Side-chain edits in a minibinder against PilT

A lone tyrosine stood out at the binding site, among hydrophobic side chains and many acidic ones on a largely helical surface. The target was the twitching motility protein PilT from Bacteroidota, possibly a single domain of it, and the binder had 67 residues. All structures and outcomes were computed predictions, and none came from an experiment.

Target sequence: MKRVFVDTNIIVDLIADRQPFSKFAIEIFEKAERNEVQLFTSSHSIATTHYLLKKYLEEKKLRDVIYNVLEYVQIIAIDEDIIKKGLKSKHKDFEDALQMLCAYNIEKLDYIVTRNIKDFKNSEIPALPPDELLTKM

Starting binder sequence: MTPEERFQRNLRWLRFAARLAENPEGPRGLIRFQLGNSRRYAETVEHPGAEAFRRILAEAEETFRRN

Predicted complex (target, then binder):
């Protein structure tokens, strides 16, 4: 069973039904529900998802939706060590540095799935767009 | 997971999706995801509540399509 780190944009694609990408996010999470893939994300991804969607959804509904998503994805905490490493990183985007560093703490992680491939080109773990990830599962 | 635990988990998800579907501005990607999962589960479920489950699902799918 593949072990995959899901970037924030995939979660937002799912919740906001962002065409044309939402189909792929839906398929990935369907595979997780069937125990065909194990999904991980960072605590930062969850907070960012809330921040990005709070102006489109009523607070109670948004929290219910995010809580439901957690049934399919395991959260990895961004701790002080990850923050310090991110702050010293030469990576141009601080948030992407945190995501990569969080992913590196996951044992035997196979892929990172994101639509922002360019931002993850230096990742030690292969980063794939969601449609390409689906071909490897 | 036992068949009963699996049924109750699927019913919880279906009821949540059905509630969200009542809002035309709801999270359509998540609603579609949950309804799809419920539909696949409904195809093979063997449980005393299966007929009620399928009825709830059909109503939620109709609400979702309408909105």
């Amino acid at each position: 069973m593949k072990r995959v780190f899901v970037d924030t944009n995939i979660i937002v694609d799912l919740i906001a039904d962002r065409q044309p990408f939402s189909k792929f996010a839906i398929e990935i999470f369907e595979k997780a529900e069937r125990n065909e893939v194990q999904l991980f994300t960072s605590s930062h991804s969850i907070a960012t998802t809330h921040y990005l969607l709070k102006k489109y959804l009523e607070e109670k509904k948004l929290r219910d939706v995010i809580y439901n998503v957690l049934e399919y994805v395991q959260i990895i905490a961004i701790d002080e060590d990850i923050i310090k490493k991110g702050l010293k990183s030469k990576h141009k985007d601080f948030e992407d540095a945190l995501q990569m560093l969080c992913a590196y703490n996951i044992e035997k992680l196979d892929y990172i799935v994101t639509r922002n491939i360019k931002d993850f080109k230096n990742s030690e773990i292969p980063a794939l767009p969601p449609d390409e990830l689906l071909t490897k599962m | 997971m036992t068949p009963e635990e699996r049924f109750q988990r699927n019913l919880r998800w279906l009821r949540f999706a059905a509630r969200l579907a009542e809002n035309p501005e709801g999270p359509r990607g998540l609603i579609r995801f949950q309804l799809g999962n419920s539909r696949r589960y409904a195809e093979t479920v063997e449980h005393p509540g299966a007929e009620a489950f399928r009825r709830i699902l059909a109503e939620a799918e109709e609400t979702f399509r309408r909105n």

In the starting model, the binder's first helix laid Trp13, Phe16 and Leu20 along the target stretch from Asp64 to that tyrosine, Tyr72. A loop led into the second helix, which presented Leu30, Arg32, Phe33, Gln34, Asn37 and Arg40. Each variant was made from the parent sequence, meaning the best binder design up to that point, and was compared with it.

1. The outcome of Glu25 to Ser with Leu30 to Lys was a predicted loss of binding. In the parent, loop residue Glu25 only grazed target Leu57, while Leu30 rested on target Val65 and made a backbone hydrogen bond to target Leu14. The variant could not be placed reliably and was dropped. A charge beside hydrophobic Val65 was a plausible cost, though the edits were not separated.

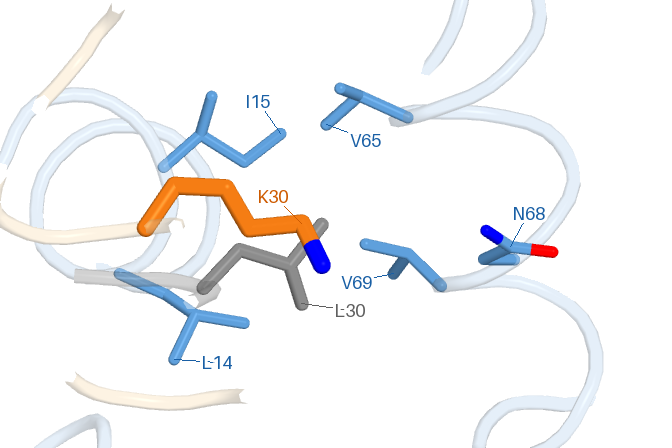
Binder Leu30 to Lys near target Leu14, Ile15 and Val65, with the old side chain gray, the new one orange and target residues blue. Dashes in these pictures mark polar contacts in a single prediction; the text follows the consensus of the predictions, so the two can differ.

2. Against the parent sequence, the variant with Phe33 to Trp and Arg40 to Lys ranked lower for predicted binding. Phe33 had nestled among target Leu14, Ile26, Phe29, Glu30 and Tyr72, and Arg40 had formed a salt bridge with target Glu30. No dependable complex emerged. Since lysine preserved the charge, the larger ring may have been the harder change to accommodate.

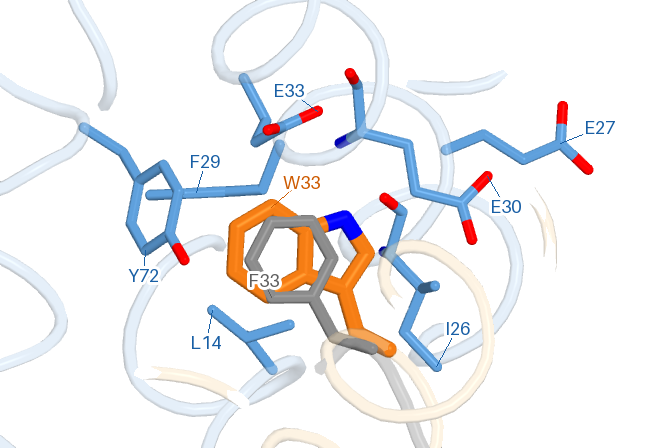
Phe33 to Trp, overlaid on the parent's pose, among target Leu14, Ile26, Phe29 and Tyr72.

3. Taken together, Leu20 to Glu and Leu30 to Pro appeared to disfavor binding in the prediction. Both leucines had leaned on target Val65, and the variant's position was uncertain. Glutamate brought charge to a nonpolar contact, while proline lacks an amide hydrogen and can distort a helix, so either could have been responsible.

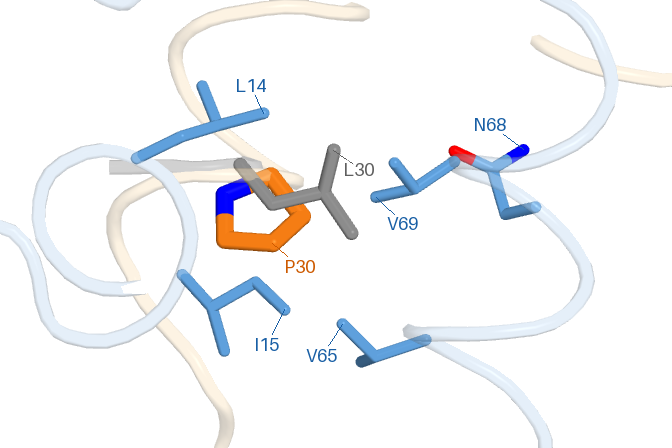
Leu30 to Pro beside target Leu14, Ile15 and Val65.

4. The binder was modified through Gly29 to Leu and Leu30 to Val, and its predicted affinity fell. Gly29, early in the second helix, had lain close to target Leu14, Ile15, Asp17 and Ile26. With no trustworthy model of the variant, crowding at position 29 remained an inference, as did a poorer reach from the shorter valine to target Val65.

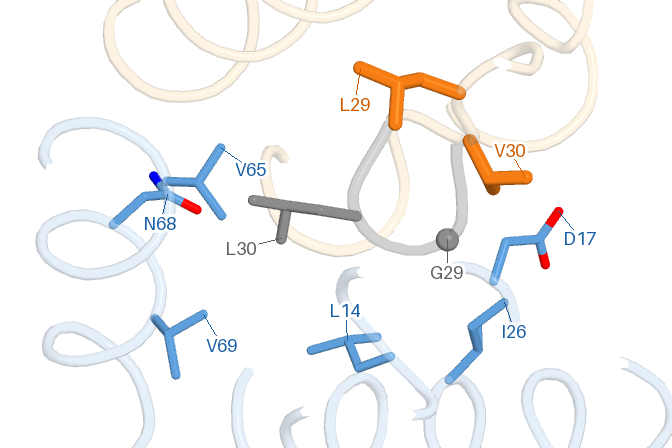
Gly29 to Leu and Leu30 to Val, overlaid on the parent's pose, near target Leu14, Asp17, Ile26 and Val65.

5. For Gly36 to Arg, predicted binding was far higher. The glycine, in the second helix, had made no lasting contact, whereas arginine formed a salt bridge with target Glu30. Elsewhere, binder Arg9 paired with target Glu71, Gly29 gained a backbone hydrogen bond to target Ile15, Leu20 moved from target Val65 to Lys61, and Trp13 left target Tyr72. The new charge pair probably helped, and replacing glycine may also have steadied the helix. This variant became the parent sequence.

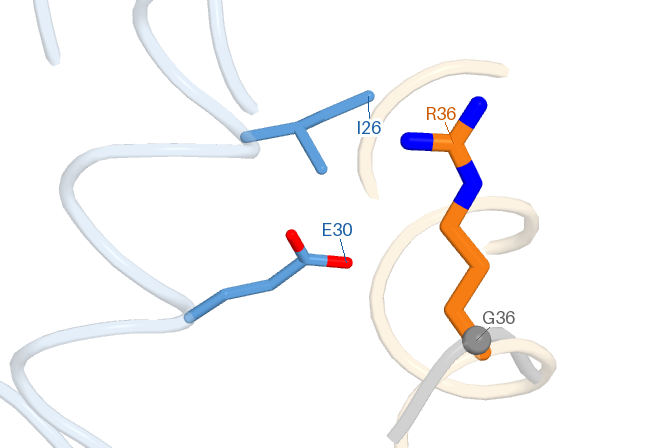
Gly36 to Arg with target Ile26 and Glu30.

6. The outcome of Asn23 to Arg with Leu30 to Phe was no real change in predicted binding. Loop residue Asn23 had brushed target Lys61, and arginine found no steady partner. Phe30 retained the backbone hydrogen bonds to target Leu14 and Ile15 and lay against Ile15, Val65 and Asn68, suggesting room for a larger hydrophobic group. Neither edit was carried forward.

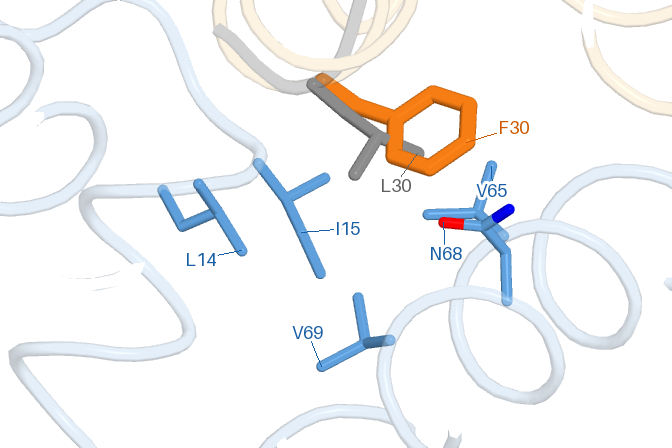
Leu30 to Phe beside target Ile15, Val65 and Asn68.

7. Compared with the parent sequence, the Phe33 to Ile variant ranked far lower for predicted binding. It had no reliable placement on the target. As a single edit, it showed that hydrophobicity alone was insufficient here: the flat phenyl ring presumably filled the space among target Leu14, Ile26, Phe29, Glu30 and Tyr72 better than a smaller, branched chain.

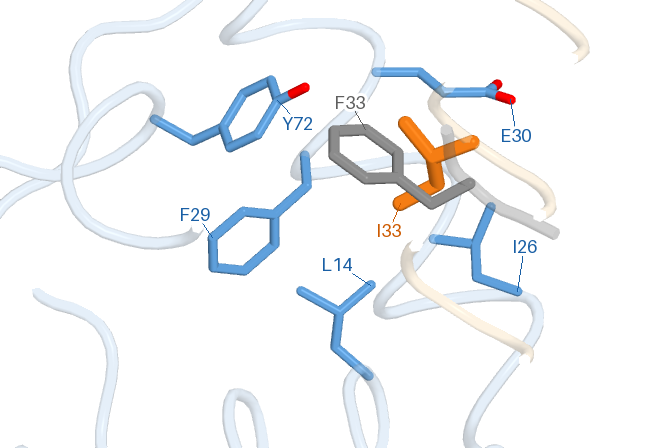
Phe33 to Ile among target Leu14, Ile26, Phe29, Glu30 and Tyr72.

8. As a pair, Phe16 to Asn and Arg40 to Tyr appeared to disfavor modelled binding strongly. Phe16 had covered target Asp64, Val65 and Asn68, and Arg40 in this parent had paired with target Glu33, close to the like charge of Arg34. The new contacts could not be read with confidence. Losing the ring, the salt bridge or both may have caused the drop.

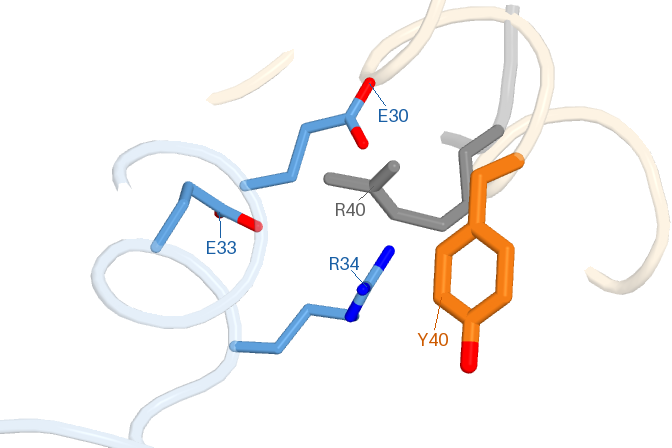
Arg40 to Tyr near target Glu30, Glu33 and Arg34.

9. With Trp13 to Leu and Arg36 to Tyr, the binder's computed affinity fell sharply. Trp13 had rested on target Asn68 and Glu71, and Arg36 had paired with target Glu30. No clear binding arrangement was found. Tyrosine could not replace that salt bridge, which offered a likely explanation, although the smaller residue at position 13 may have contributed.

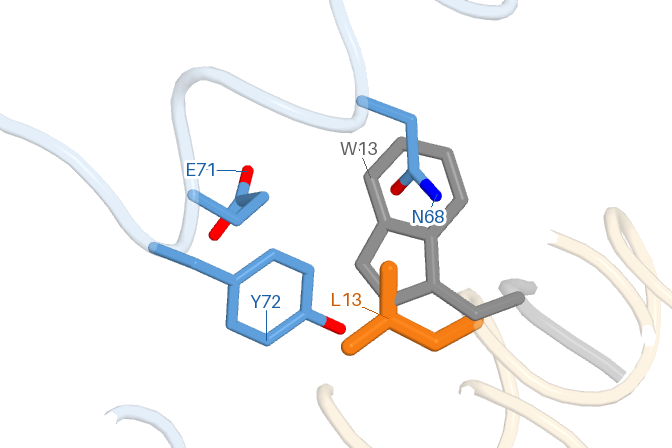
Trp13 to Leu beside target Asn68, Glu71 and Tyr72.

10. For Arg36 to Ala with Arg40 to Leu, predicted binding was far lower. The edits removed the second helix's charged partners for target Glu30 and Glu33, and the variant could not be positioned with any certainty. This acidic stretch seemed to need positive charge opposite it.

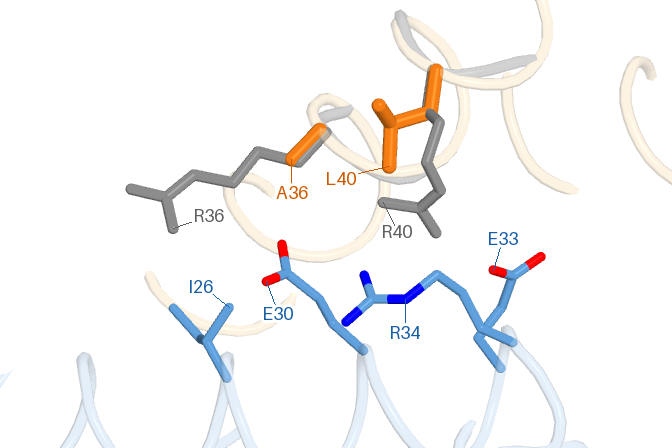
Arg36 to Ala and Arg40 to Leu, overlaid on the parent's pose, near target Ile26, Glu30, Glu33 and Arg34.

11. The outcome of Asn23 to Asp with Asn37 to Val was a large predicted gain in binding. Asp23 turned a glancing contact with target Lys61 into a salt bridge, and Val37 lay against target Glu33 as the asparagine had. Binder Arg12 replaced Arg9 as the partner of target Glu71, while Trp13 shifted from target Asn68 and Glu71 to Glu33 and Tyr72. The loop's charge pair was an attractive explanation, but neither edit was tested alone. Both entered the parent sequence.

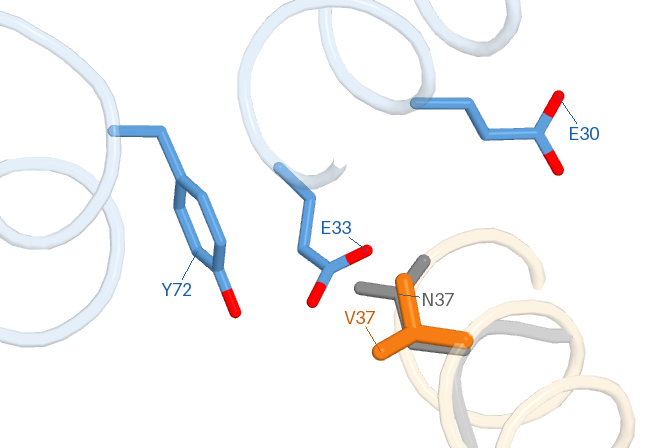
Asn37 to Val with target Glu30, Glu33 and Tyr72.

12. Set against the new parent sequence, the variant with Phe16 to His and Pro27 to Tyr ranked lower for predicted binding. His16 still met target Val65 and Asn68 but no longer Asp64. In the loop, Tyr27 kept the proline's contacts with target Leu57 and Val65 and exchanged Ile15 for Lys61. The smaller, more polar ring at 16 may have covered its patch less well, or tyrosine may have been too bulky at 27.

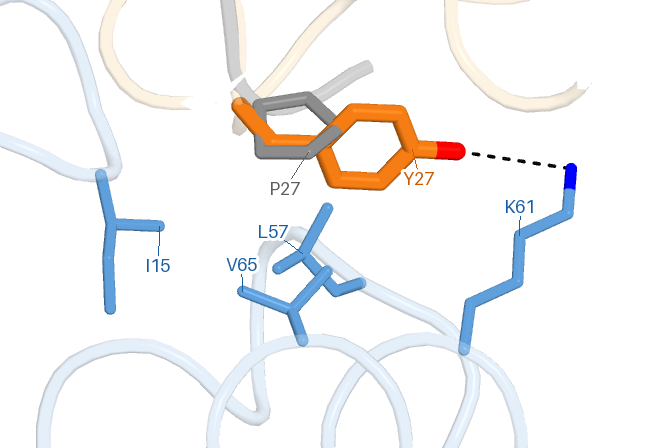
Pro27 to Tyr near target Ile15, Leu57, Lys61 and Val65.

13. Taken together, Trp13 to Asn and Pro27 to Val appeared to favor binding in the prediction. Where tryptophan had pressed against target Glu33 and Tyr72, Asn13 hydrogen-bonded to Asn68, Glu71 and Tyr72. Val27 touched target Leu57, Lys61 and Val65, just as tyrosine had, and binder Asp23 added a backbone hydrogen bond to Lys61. An amide, able to donate and accept hydrogen bonds, plausibly suited the polar groups facing position 13, though the gain belonged to the pair. Both edits were carried forward.

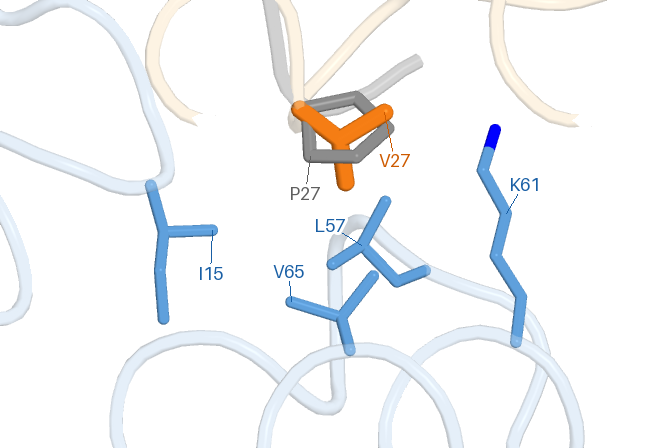
Pro27 to Val near target Ile15, Leu57, Lys61 and Val65.

14. The binder was altered through Asn13 to Asp and Leu30 to Phe, and its expected affinity fell. Asp13 lost the amide's hydrogen bonds and set a negative charge near target Glu71. Phe30 kept its backbone bonds and reached target Val65, Asn68 and Val69, while binder Asp23 lost its salt bridge to target Lys61. Because Phe30 had been tolerated in variant 6, repulsion at position 13 seemed the likelier cause.

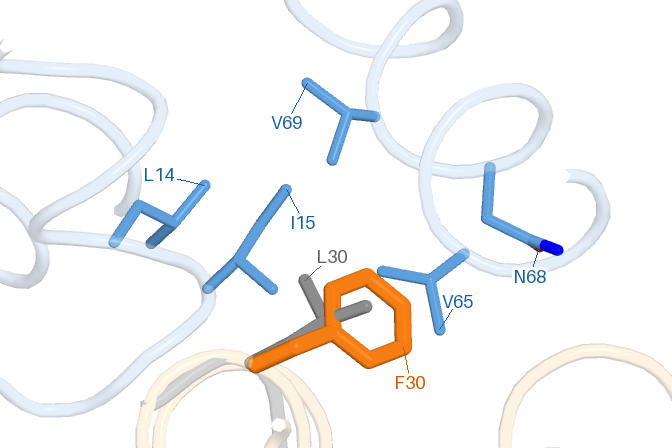
Leu30 to Phe beside target Val65, Asn68 and Val69.

15. For Asn13 to Ile with Phe16 to Gly, computed binding was much lower. Ile13 had no side-chain hydrogen bonds to offer and only skimmed target Tyr72, while Gly16 gave up the ring's contacts with target Asp64, Val65 and Asn68. The first helix thus appeared to lose much of its hold, and glycine may also have loosened the helix itself.

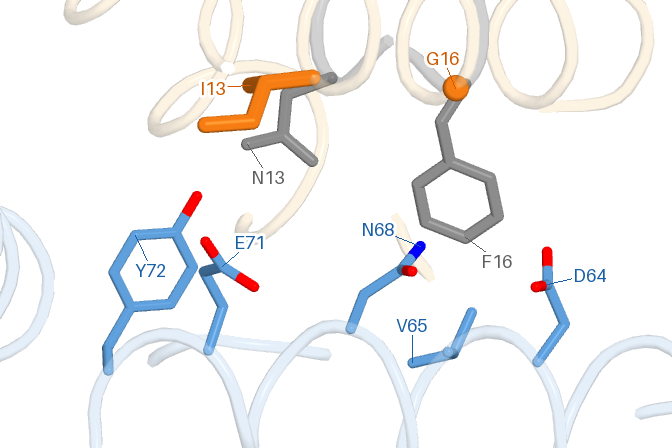
Asn13 to Ile and Phe16 to Gly facing target Asp64, Val65, Asn68, Glu71 and Tyr72.

16. The outcome of Arg32 to Ser with Phe33 to Ile was a large predicted loss of binding. Arg32 had paired with target Asp17 and lain along Ile26, and serine did neither. Ile33 stayed in the phenylalanine's pocket but fell short of target Ile26, and binder Asn13 lost its hydrogen bonds to target Asn68 and Glu71. Ile33 alone had been very costly in variant 7, so the serine's share was unclear.

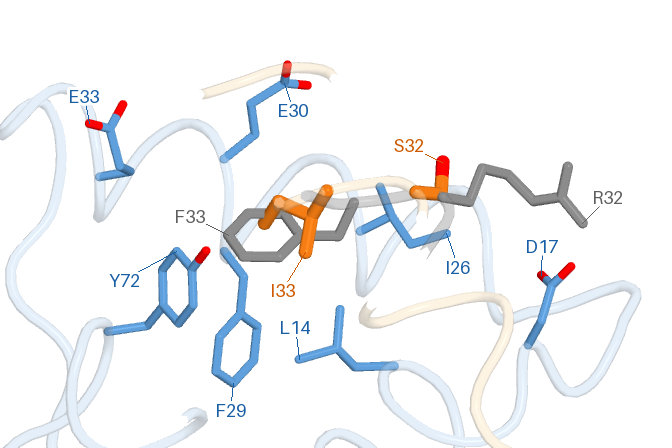
Arg32 to Ser and Phe33 to Ile with target Leu14, Asp17, Ile26, Phe29 and Tyr72.

17. Relative to the parent sequence, the variant with Phe16 to Glu and Val37 to Ala ranked far lower for predicted binding. Glu16 replaced the ring's packing with a carboxylate close to target Asp64, whereas Ala37 still touched target Glu33. Binder Gln34 also lost its hydrogen bond to target Tyr72. Lost packing and repulsion at position 16 offered the simplest reading, without excluding a cost from alanine.

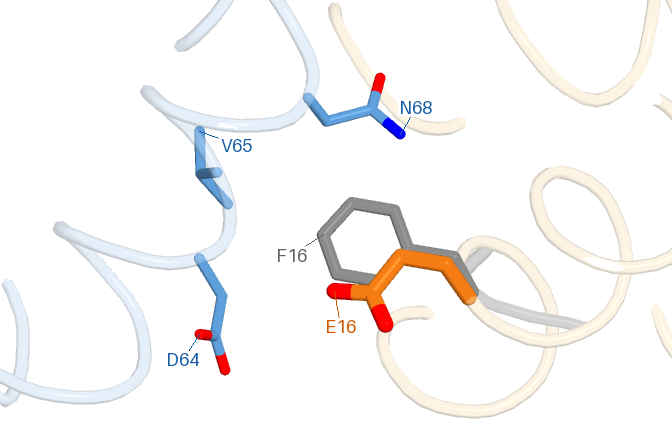
Phe16 to Glu beside target Asp64, Val65 and Asn68.

18. In combination, Gly29 to Thr and Phe33 to Arg appeared to disfavor predicted binding strongly. Gly29 had approached closely enough to hydrogen-bond with the backbone of target Ile15, and Phe33 had occupied a largely nonpolar pocket. The modelled complex was too uncertain to interpret, but a branched side chain at the first site and a buried charge at the second were both plausible penalties.

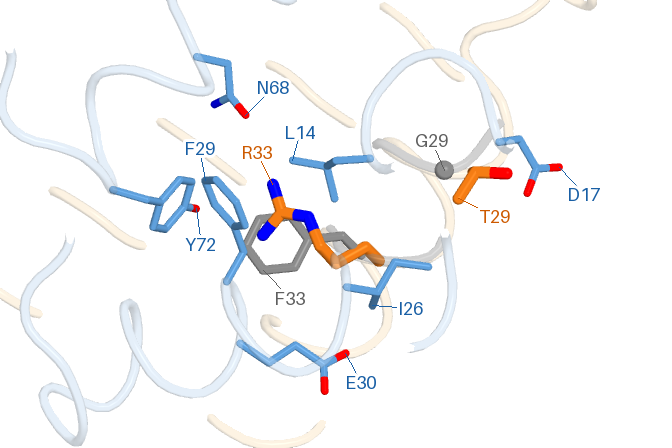
Gly29 to Thr and Phe33 to Arg near target Leu14, Asp17, Ile26, Phe29 and Tyr72.

19. With Gly29 to Leu and Val37 to Tyr, the binder's modelled affinity fell steeply. No convincing placement was obtained. Leucine may have blocked the close backbone approach to target Ile15, and tyrosine may have been too large where valine had met target Glu33. The parent sequence was retained.

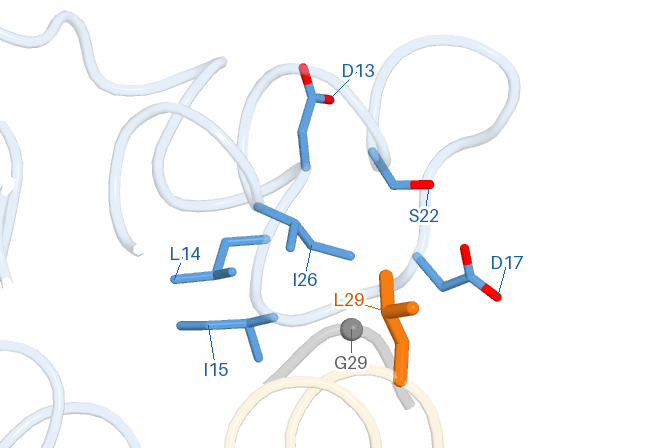
Gly29 to Leu near target Leu14, Ile15, Asp17 and Ile26.

Variant 13 was the best design overall, with a confidently modelled interface and predicted binding far above that of the start. It carried Trp13 to Asn, Asn23 to Asp, Pro27 to Val, Gly36 to Arg and Asn37 to Val.

Final binder sequence: MTPEERFQRNLRNLRFAARLAEDPEGVRGLIRFQLRVSRRYAETVEHPGAEAFRRILAEAEETFRRN

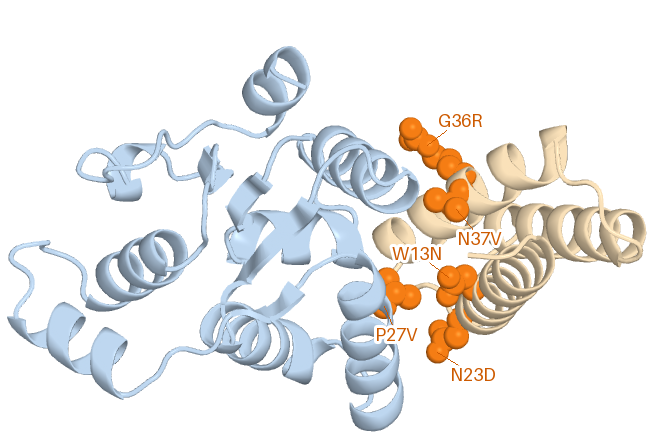
The final complex, with the target pale blue, the binder pale orange and side chains that differ from the start as orange spheres.

The predictions favored a hydrophobic center built on binder Phe33, seated among target Leu14, Ile26, Phe29 and Tyr72, and on binder Phe16 and Leu30 over target Val65. Phenylalanine also seemed acceptable at 30. Glycine at 29 accompanied a close backbone approach to target Leu14 and Ile15, and every variant replacing it ranked lower, although each carried another edit.

Around that center, the predictions favored complementary polar groups. The clearest case was binder Arg36 opposite target Glu30, and the final model also paired Arg32 with target Asp17, and Arg9 and Arg12 with target Glu71. Paired edits supported Asp23 opposite target Lys61, a neutral amide at 13 facing target Asn68, Glu71 and Tyr72, and compact valines at 27 and 37. The models argued against changing the ring at 16 or 33, putting charge or proline at 30, removing the positive charge at 36, and placing acidic side chains beside target Asp64 or Glu71.